Biochemist: The target is a CbrC family protein from Bacillales, with this sequence: MCKKTAEELEGTLPKFKYIAHPIKSEIFKIDKKVLCDCCEEEVEIYVESGLYAIESVEYLCPNCISSGKAAAKYNGTFQSDLYNDERVVNKSFVDEILHRTPGYVSWQGNNWLAHCTDYCAFIGYVGWLELVEKGIEDEIENFTEMALADLKQYLTNDGELQGYLFQCIECGKYCLYADCA

The starting minibinder is: HPLTPREERAKHRKARSKFRRSLMVAKKPGGPENKDDIKMLMDNNKSTFRDELGEDVAEDYFDEFDEAADDGDIDEAVDIMTEMLDEMIELASQ

Structure prediction before any mutation:
Amino acid sequence: MCKKTAEELEGTLPKFKYIAHPIKSEIFKIDKKVLCDCCEEEVEIYVESGLYAIESVEYLCPNCISSGKAAAKYNGTFQSDLYNDERVVNKSFVDEILHRTPGYVSWQGNNWLAHCTDYCAFIGYVGWLELVEKGIEDEIENFTEMALADLKQYLTNDGELQGYLFQCIECGKYCLYADCA
Amino acid sequence: HPLTPREERAKHRKARSKFRRSLMVAKKPGGPENKDDIKMLMDNNKSTFRDELGEDVAEDYFDEFDEAADDGDIDEAVDIMTEMLDEMIELASQ
């Protein structure tokens, strides 16, 4: 049995406008088979505990997320909050991000950044080291309440101050959000 | 097989994160509409609370919560959930 790479498995997924790397960024897990709570099909690619809903929803497959079936079935949303940007006026963008886009995991509740006239694409979990390795530490737009000098000292992937990297879909600007454990 | 101190901290952070998600649902406009909704949010977390706070402390909070929820006081029920989260955070800092 051949094991597929993250890139190969991503090619089998429905498209997620706002998720740059659905498996590589660890939004979707691939470590076991589960039953999707929404469609009750056995799947090998899933989101764990990602829906904000009254009912407890443990596992969701990519198709139930991208179709909006899961959000509708459980009357839930995948994001805790959306960045308030007056330029984002298209209600279909809001609907897609809340009901058909899997959420990233955060310490204080996930907030989805916006830039230009749309929401950003989620790139991945970062600390300052990861920003430097990508070569963008001088190009990021800071959506945190901390100065960049403080972020340089404390921002640590899998640490107490966790970073979340986004990229504007329209202009390509990298946008940084962060929260504390 | 006991957890290391690092693994214990990770377990507690995961528990707080899960409960914070339920609390955020409880606080949103159009969230819980009745006592059964708010009770379901608490029920989803009760075993975790017993593990994190200890049974005696957790059961005292559950009794206060159930009284508020049964009276239909959703705002008070949410306040009690917030107090429970604060207690979990305080214990984790020790």
């Amino acid at each position: 049995m051949c094991k597929k790479t993250a890139e190969e498995l991503e090619g089998t997924l429905p498209k997620f406008k706002y998720i740059a790397h659905p498996i590589k960024s660890e939004i979707f897990k691939i470590d076991k088979k589960v039953l999707c709570d929404c469609c009750e099909e056995e799947v090998e690619i899933y989101v764990e505990s990602g829906l904000y809903a009254i009912e407890s929803v443990e596992y969701l497959c990519p198709n139930c997320i991208s179709s909006g079936k899961a959000a509708a079935k459980y009357n839930g949303t995948f994001q805790s909050d959306l960045y308030n940007d007056e330029r984002v006026v298209n209600k279909s963008f809001v609907d897609e991000i809340l009901h058909r886009t899997p959420g990233y995991v955060s310490w204080q509740g996930n907030n989805w950044l916006a830039h230009c006239t749309d929401y950003c694409a989620f790139i991945g979990y970062v600390g300052w080291l990861e920003l430097v390795e990508k070569g963008i530490e001088d190009e990021i737009e800071n959506f945190t309440e901390m100065a960049l000098a403080d972020l340089k000292q404390y921002l640590t992937n899998d640490g107490e101050l966790q970073g979340y990297l986004f990229q504007c879909i329209e202009c390509g600007k990298y946008c940084l959000y962060a929260d504390c454990a | 097989h006991p957890l290391t101190p690092r693994e214990e901290r990770a377990k507690h952070r995961k528990a707080r994160s899960k409960f914070r998600r339920s609390l955020m649902v409880a606080k949103k406009p159009g969230g819980p509409e009745n006592k059964d909704d708010i009770k379901m949010l608490m029920d989803n977390n009760k075993s975790t609370f017993r593990d994190e706070l200890g049974e005696d402390v957790a059961e005292d909070y559950f009794d206060e919560f159930d009284e508020a929820a049964d009276d239909g006081d959703i705002d008070e029920a949410v306040d009690i959930m917030t107090e429970m989260l604060d207690e979990m955070i305080e214990l984790a800092s020790q």

Structural biologist: All structures and effects here are a model's predictions, plausible but unconfirmed by experiment.

Biochemist: The first step changes binder arginine 16 to aspartate, lysine 28 to isoleucine and proline 32 to glutamine. The originals graze target Ala181, Thr77 and Ile54, respectively. What happens to the interaction?

Structural biologist: It is predicted to loosen greatly, leaving no reliable binding pose. No single mutation can be blamed. The start remains our reference, the best design so far, on which each step builds.

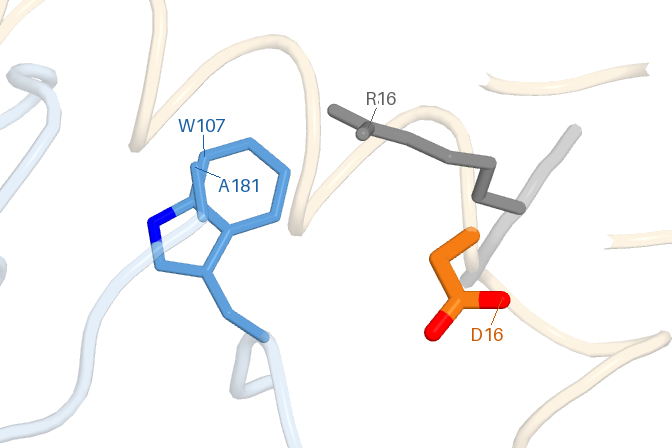
Binder arginine 16 (gray) to aspartate (orange), with target Trp107 and Ala181 (blue). Each close-up shows one of several predicted models, with close polar atoms joined by dashes; only those that persist from model to model count as bonds in the text.

Biochemist: Binder Arg21 and Asn44 hydrogen-bond to the target backbone at Ser49 and Ile54, while binder Val25 rests against target Tyr52, Ala53 and Ile54. Could arginine 21 to methionine, valine 25 to tyrosine and asparagine 44 to glutamine together tighten the hold?

Structural biologist: No, the modelled hold is far looser, with no dependable placement. Lost hydrogen bonds or crowding by tyrosine could each contribute.

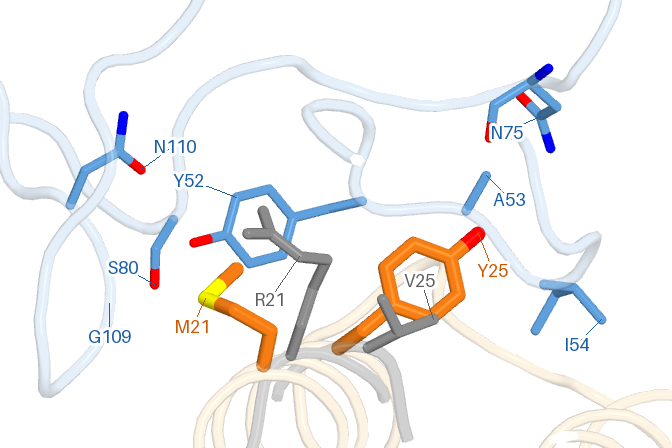
Arginine 21 to methionine and valine 25 to tyrosine, with target Tyr52, Ala53 and Ile54.

Biochemist: Arg20, in binder helix 1, hydrogen-bonds to target Gln108 and the Trp107 backbone. Would you expect arginine 20 to tyrosine to destabilise the complex?

Structural biologist: Yes, likely severely. No clear pose emerges, perhaps because tyrosine cannot reproduce those bonds and nothing else supplies them.

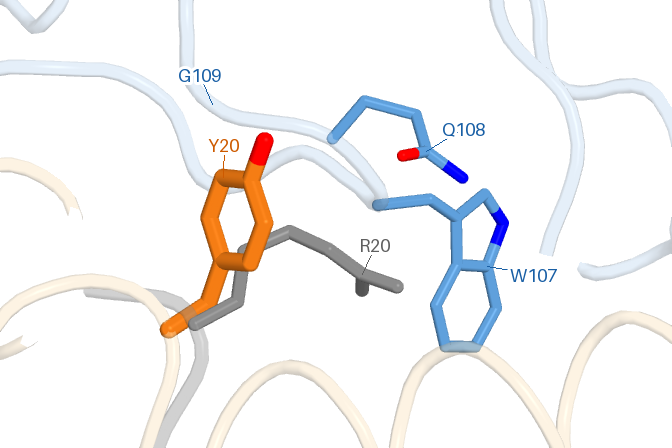
Arginine 20 to tyrosine, with target Trp107, Gln108 and Gly109.

Biochemist: Arg9, in the same helix, has no consistent target contact. What does arginine 9 to methionine do to the interaction?

Structural biologist: It tightens the predicted interaction greatly, and this becomes the reference. Met9 lies against target Trp107, Asp158 and Gly159, and binder Arg13 gains contact with target Val105. A flexible, nonpolar chain probably suits the tryptophan ring.

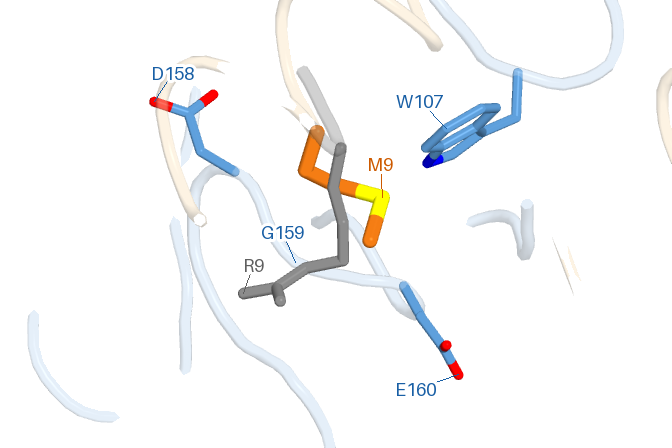
Arginine 9 to methionine, with target Trp107, Asp158 and Gly159.

Biochemist: Binder Arg6 leans on target Asp158. Could arginine 6 to lysine give a tighter hold?

Structural biologist: No, a much looser one is predicted, with the pose uncertain. The charge is unchanged, so arginine's reach or flat tip may matter.

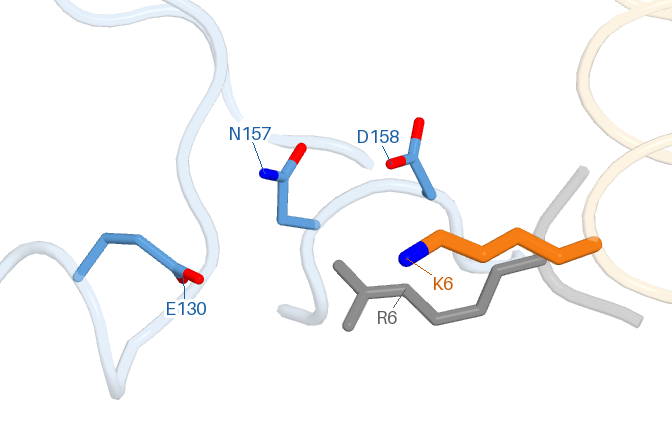
Arginine 6 to lysine, with target Glu130, Asn157 and Asp158.

Biochemist: With Met9 present, binder Arg20 still bonds to target Trp107 and Gln108. Would arginine 20 to tyrosine destabilise this complex?

Structural biologist: Yes, a large loss is again expected, with no settled pose. Met9 apparently cannot offset the missing hydrogen bonds.

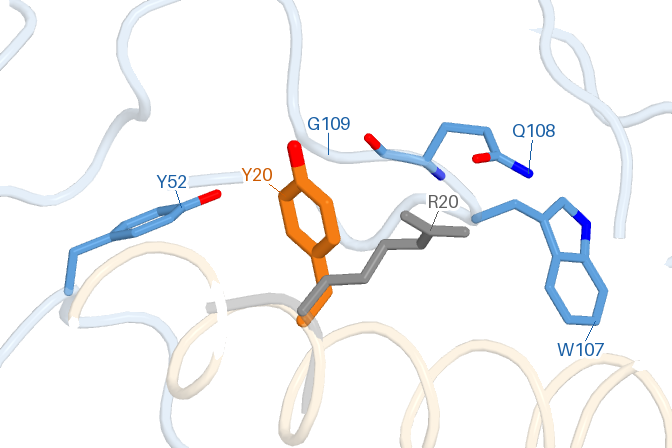
Arginine 20 to tyrosine, with target Tyr52, Trp107 and Gln108.

Biochemist: Asp37, in binder helix 2, touches target Ile54. Tell me what aspartate 37 to tryptophan does.

Structural biologist: The computed interaction weakens sharply, and the binder cannot be placed reliably. The large ring may not fit against that loop.

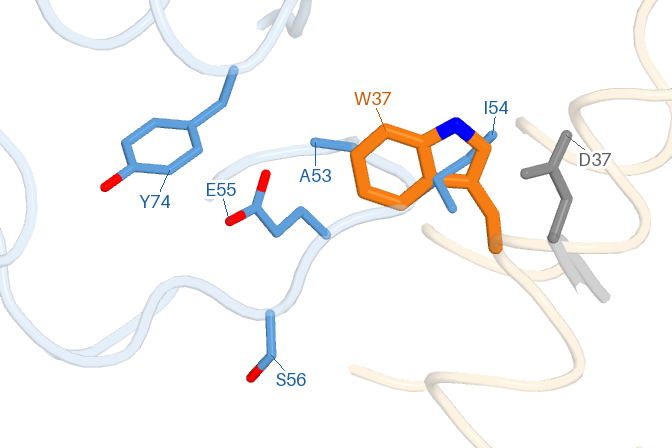
Aspartate 37 to tryptophan, with target Ala53, Ile54 and Glu55.

Biochemist: Back in helix 1, binder Ser17 brushes target Val105 and Ser106. Could serine 17 to threonine strengthen the hold?

Structural biologist: No, the predicted hold is far weaker. Thr17 also brushes target Trp107, but binder Arg13 loses its hydrogen bond to the target's Val105 backbone. The added methyl may disturb that neighbouring arginine.

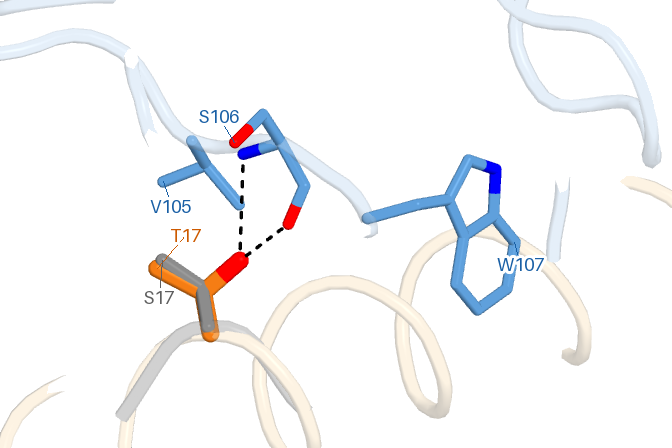
Serine 17 to threonine, with target Val105, Ser106 and Trp107.

Biochemist: Binder Arg13 lies along target Val105, Ser106 and Trp107, hydrogen-bonds to Val105 and Gln162, and forms a salt bridge with Asp158. Would arginine 13 to valine destabilise the complex?

Structural biologist: Yes, heavily, by the prediction, and no convincing pose remains. Short, nonpolar valine presumably cannot replace that polar network.

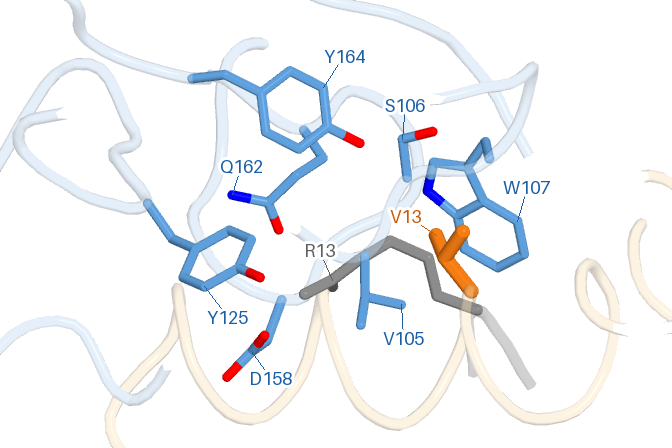
Arginine 13 to valine, with target Val105, Asp158 and Gln162.

Biochemist: What does arginine 13 to tyrosine do, amid those same contacts?

Structural biologist: The modelled interaction again loosens greatly, with the placement unresolved. Size and a hydroxyl seem no substitute for arginine's charge and multiple hydrogen-bond donors.

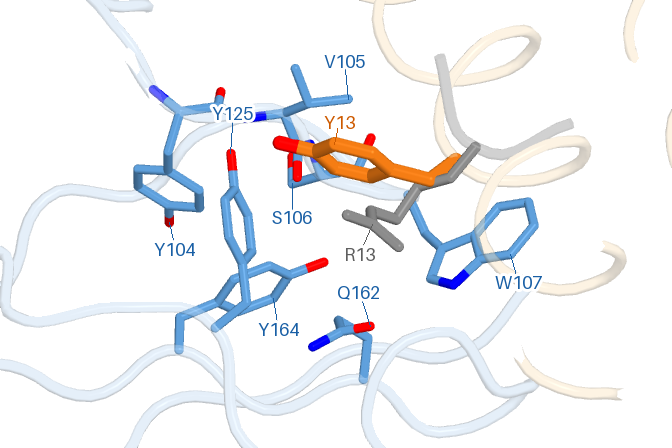
Arginine 13 to tyrosine, with target Val105, Trp107 and Gln162.

Biochemist: Binder Met9 sits against target Trp107, Asp158 and Gly159. Could methionine 9 to glutamate tighten the hold?

Structural biologist: No, it is expected to be far looser. Glu9 finds no lasting partner, possibly repelled by Asp158. Binder His12 loses target Trp107, and binder Arg13 loses target Val105. New contacts from binder Ser17 and Met24 apparently fail to compensate.

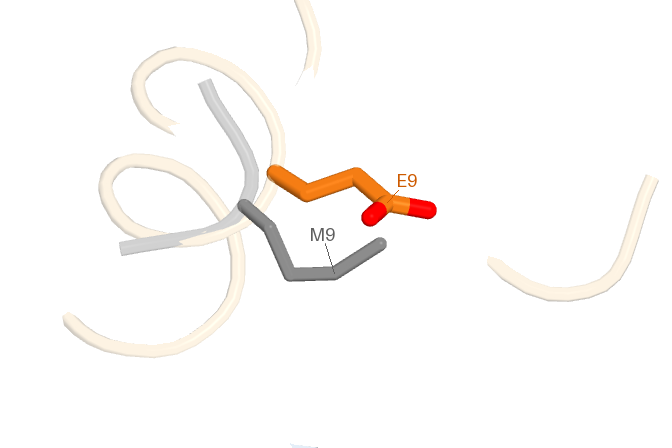
Methionine 9 to glutamate, with no target residue near enough to draw.

Biochemist: Binder His12 rests on target Trp107. Would histidine 12 to methionine make the complex less stable?

Structural biologist: Yes, much less in this prediction. With no trustworthy pose, the contacts offer no explanation.

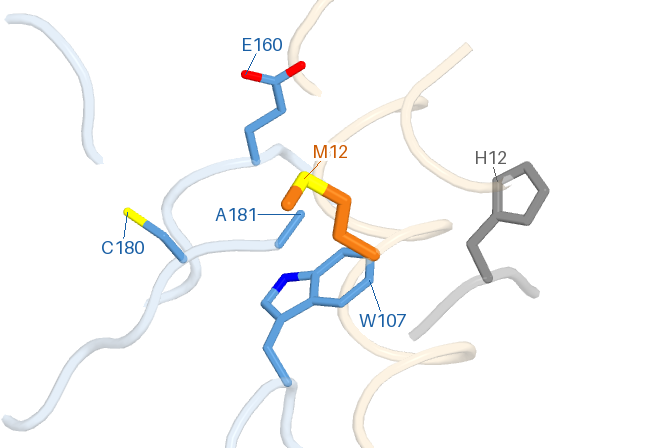
Histidine 12 to methionine, with target Trp107, Glu160 and Ala181.

Biochemist: Binder Ala10 touches target Asp158. How does alanine 10 to lysine affect the interaction?

Structural biologist: It is predicted to tighten, making this the reference. Lys10 keeps that contact and forms a salt bridge with target Glu26. A long, positive side chain probably suits these acidic surroundings.

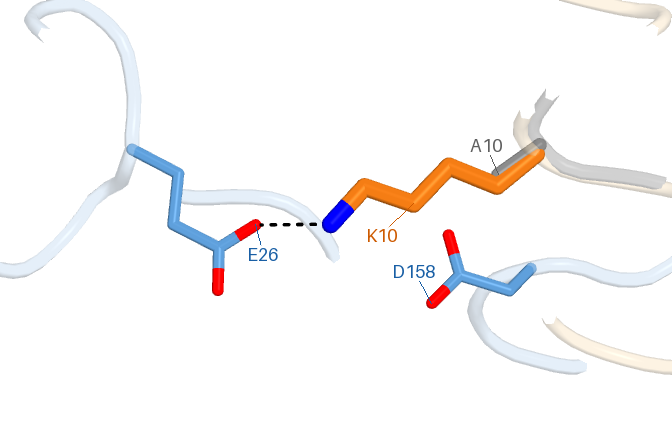
Alanine 10 to lysine, with target Glu26 and Asp158.

Biochemist: With Lys10 in place, binder His12 still meets target Trp107. Could histidine 12 to methionine tighten the hold here?

Structural biologist: No, the computed hold stays similar, so the reference keeps histidine. Met12 also contacts Trp107. Tolerance seems to depend on the background, with Lys10 perhaps steadying the interface.

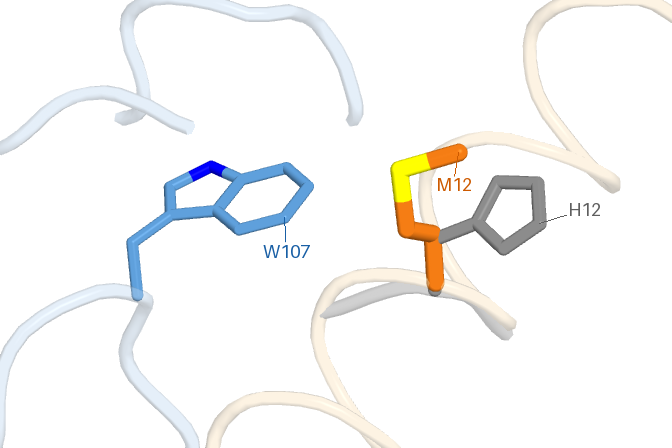
Histidine 12 to methionine, with target Trp107.

Biochemist: Binder Val25 nestles against target Tyr52, Ala53 and Ile54. Would you expect valine 25 to methionine to destabilise the complex?

Structural biologist: Yes, likely by a wide margin, leaving no definite pose. The site may need a compact side chain, which would also fit the earlier step involving tyrosine here.

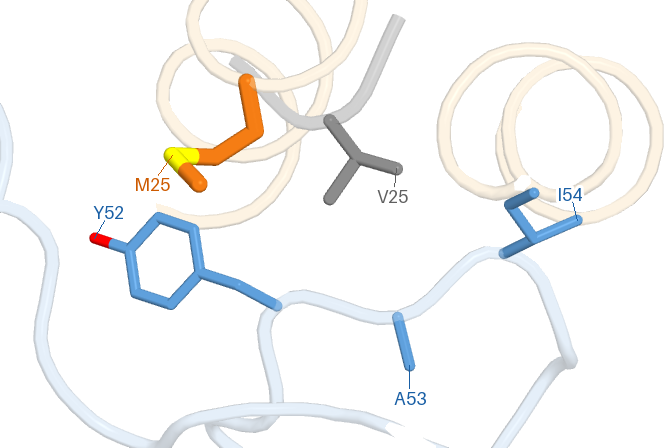
Valine 25 to methionine, with target Tyr52, Ala53 and Ile54.

Biochemist: Binder Arg16 now lies against target Trp107. Say what arginine 16 to alanine does.

Structural biologist: Nothing notable; the predicted interaction holds, and the reference stays. Alanine still touches Trp107, suggesting the long chain is dispensable. Among other shifts, binder Ile89 reaches target Ala181, while binder Asn44 loses a hydrogen bond to target Ser56.

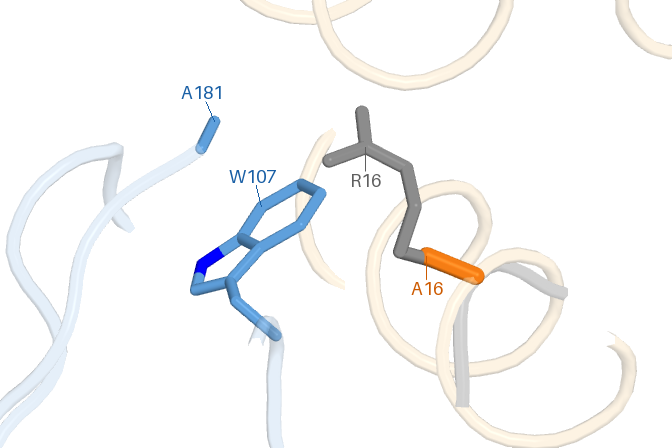
Arginine 16 to alanine, with target Trp107 and Ala181.

Biochemist: In the reference, binder Arg16 touches target Trp107, binder Arg20 bonds to target Trp107 and Gln108, and Ile89 in binder helix 4 has no persistent target contact. Could arginine 16 to alanine, arginine 20 to tyrosine and isoleucine 89 to arginine together tighten the hold?

Structural biologist: Yes, a tighter hold is predicted, and all three enter the reference. Ala16 retains its contact, and Tyr20 settles against target Tyr52, Gln108 and Gly109. Arg89 hydrogen-bonds to target Gln108 and the Trp107 backbone, as Arg20 does in earlier designs. That handover may explain why tyrosine is now tolerated, though no mutation can take the credit alone.

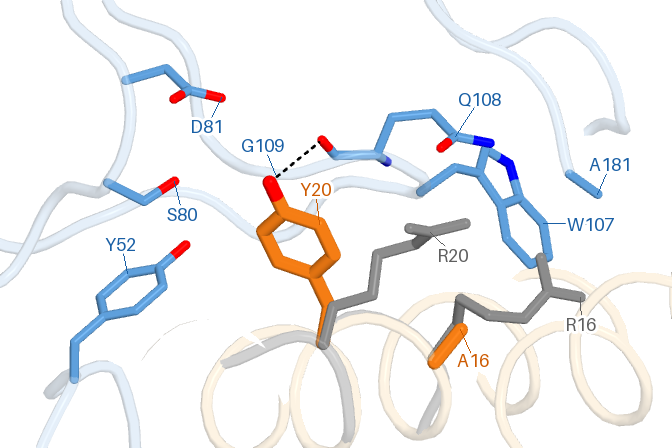
Arginine 20 to tyrosine and arginine 16 to alanine, with target Tyr52, Trp107, Gln108 and Gly109.

Biochemist: Which design ranks best overall?

Structural biologist: That one, predicted to bind far better than the start. It carries Met9, Lys10, Ala16, Tyr20 and Arg89: HPLTPREEMKKHRKAASKFYRSLMVAKKPGGPENKDDIKMLMDNNKSTFRDELGEDVAEDYFDEFDEAADDGDIDEAVDIMTEMLDEMRELASQ

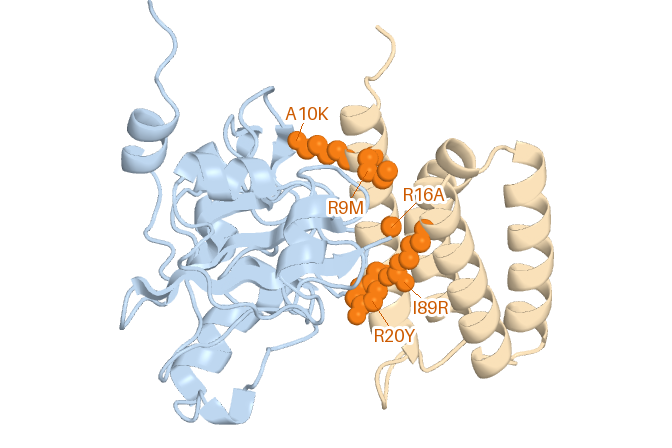
The final complex, with the target pale blue, the binder pale orange and side chains differing from the start as orange spheres.

Biochemist: What does this target want from a binder?

Structural biologist: The predictions favor surrounding target Trp107, with nonpolar methionine at binder position 9 and support from positions 12 and 16, where alanine suffices at the latter. They favor arginine at binder positions 6 and 13 near target Asp158, and lysine at 10 facing target Glu26. Target Gln108 and the Trp107 backbone appear to want an arginine's hydrogen bonds, from binder position 20, or from 89 when 20 is tyrosine. Along the target loop from Ser49 to Ile54, the favored designs keep binder Arg21, compact Val25, Asp37 and Asn44.

The predictions argue against extra bulk at binder positions 17, 25 and 37, negative charge at 9, and removing a hydrogen-bonding arginine without replacing its bonds.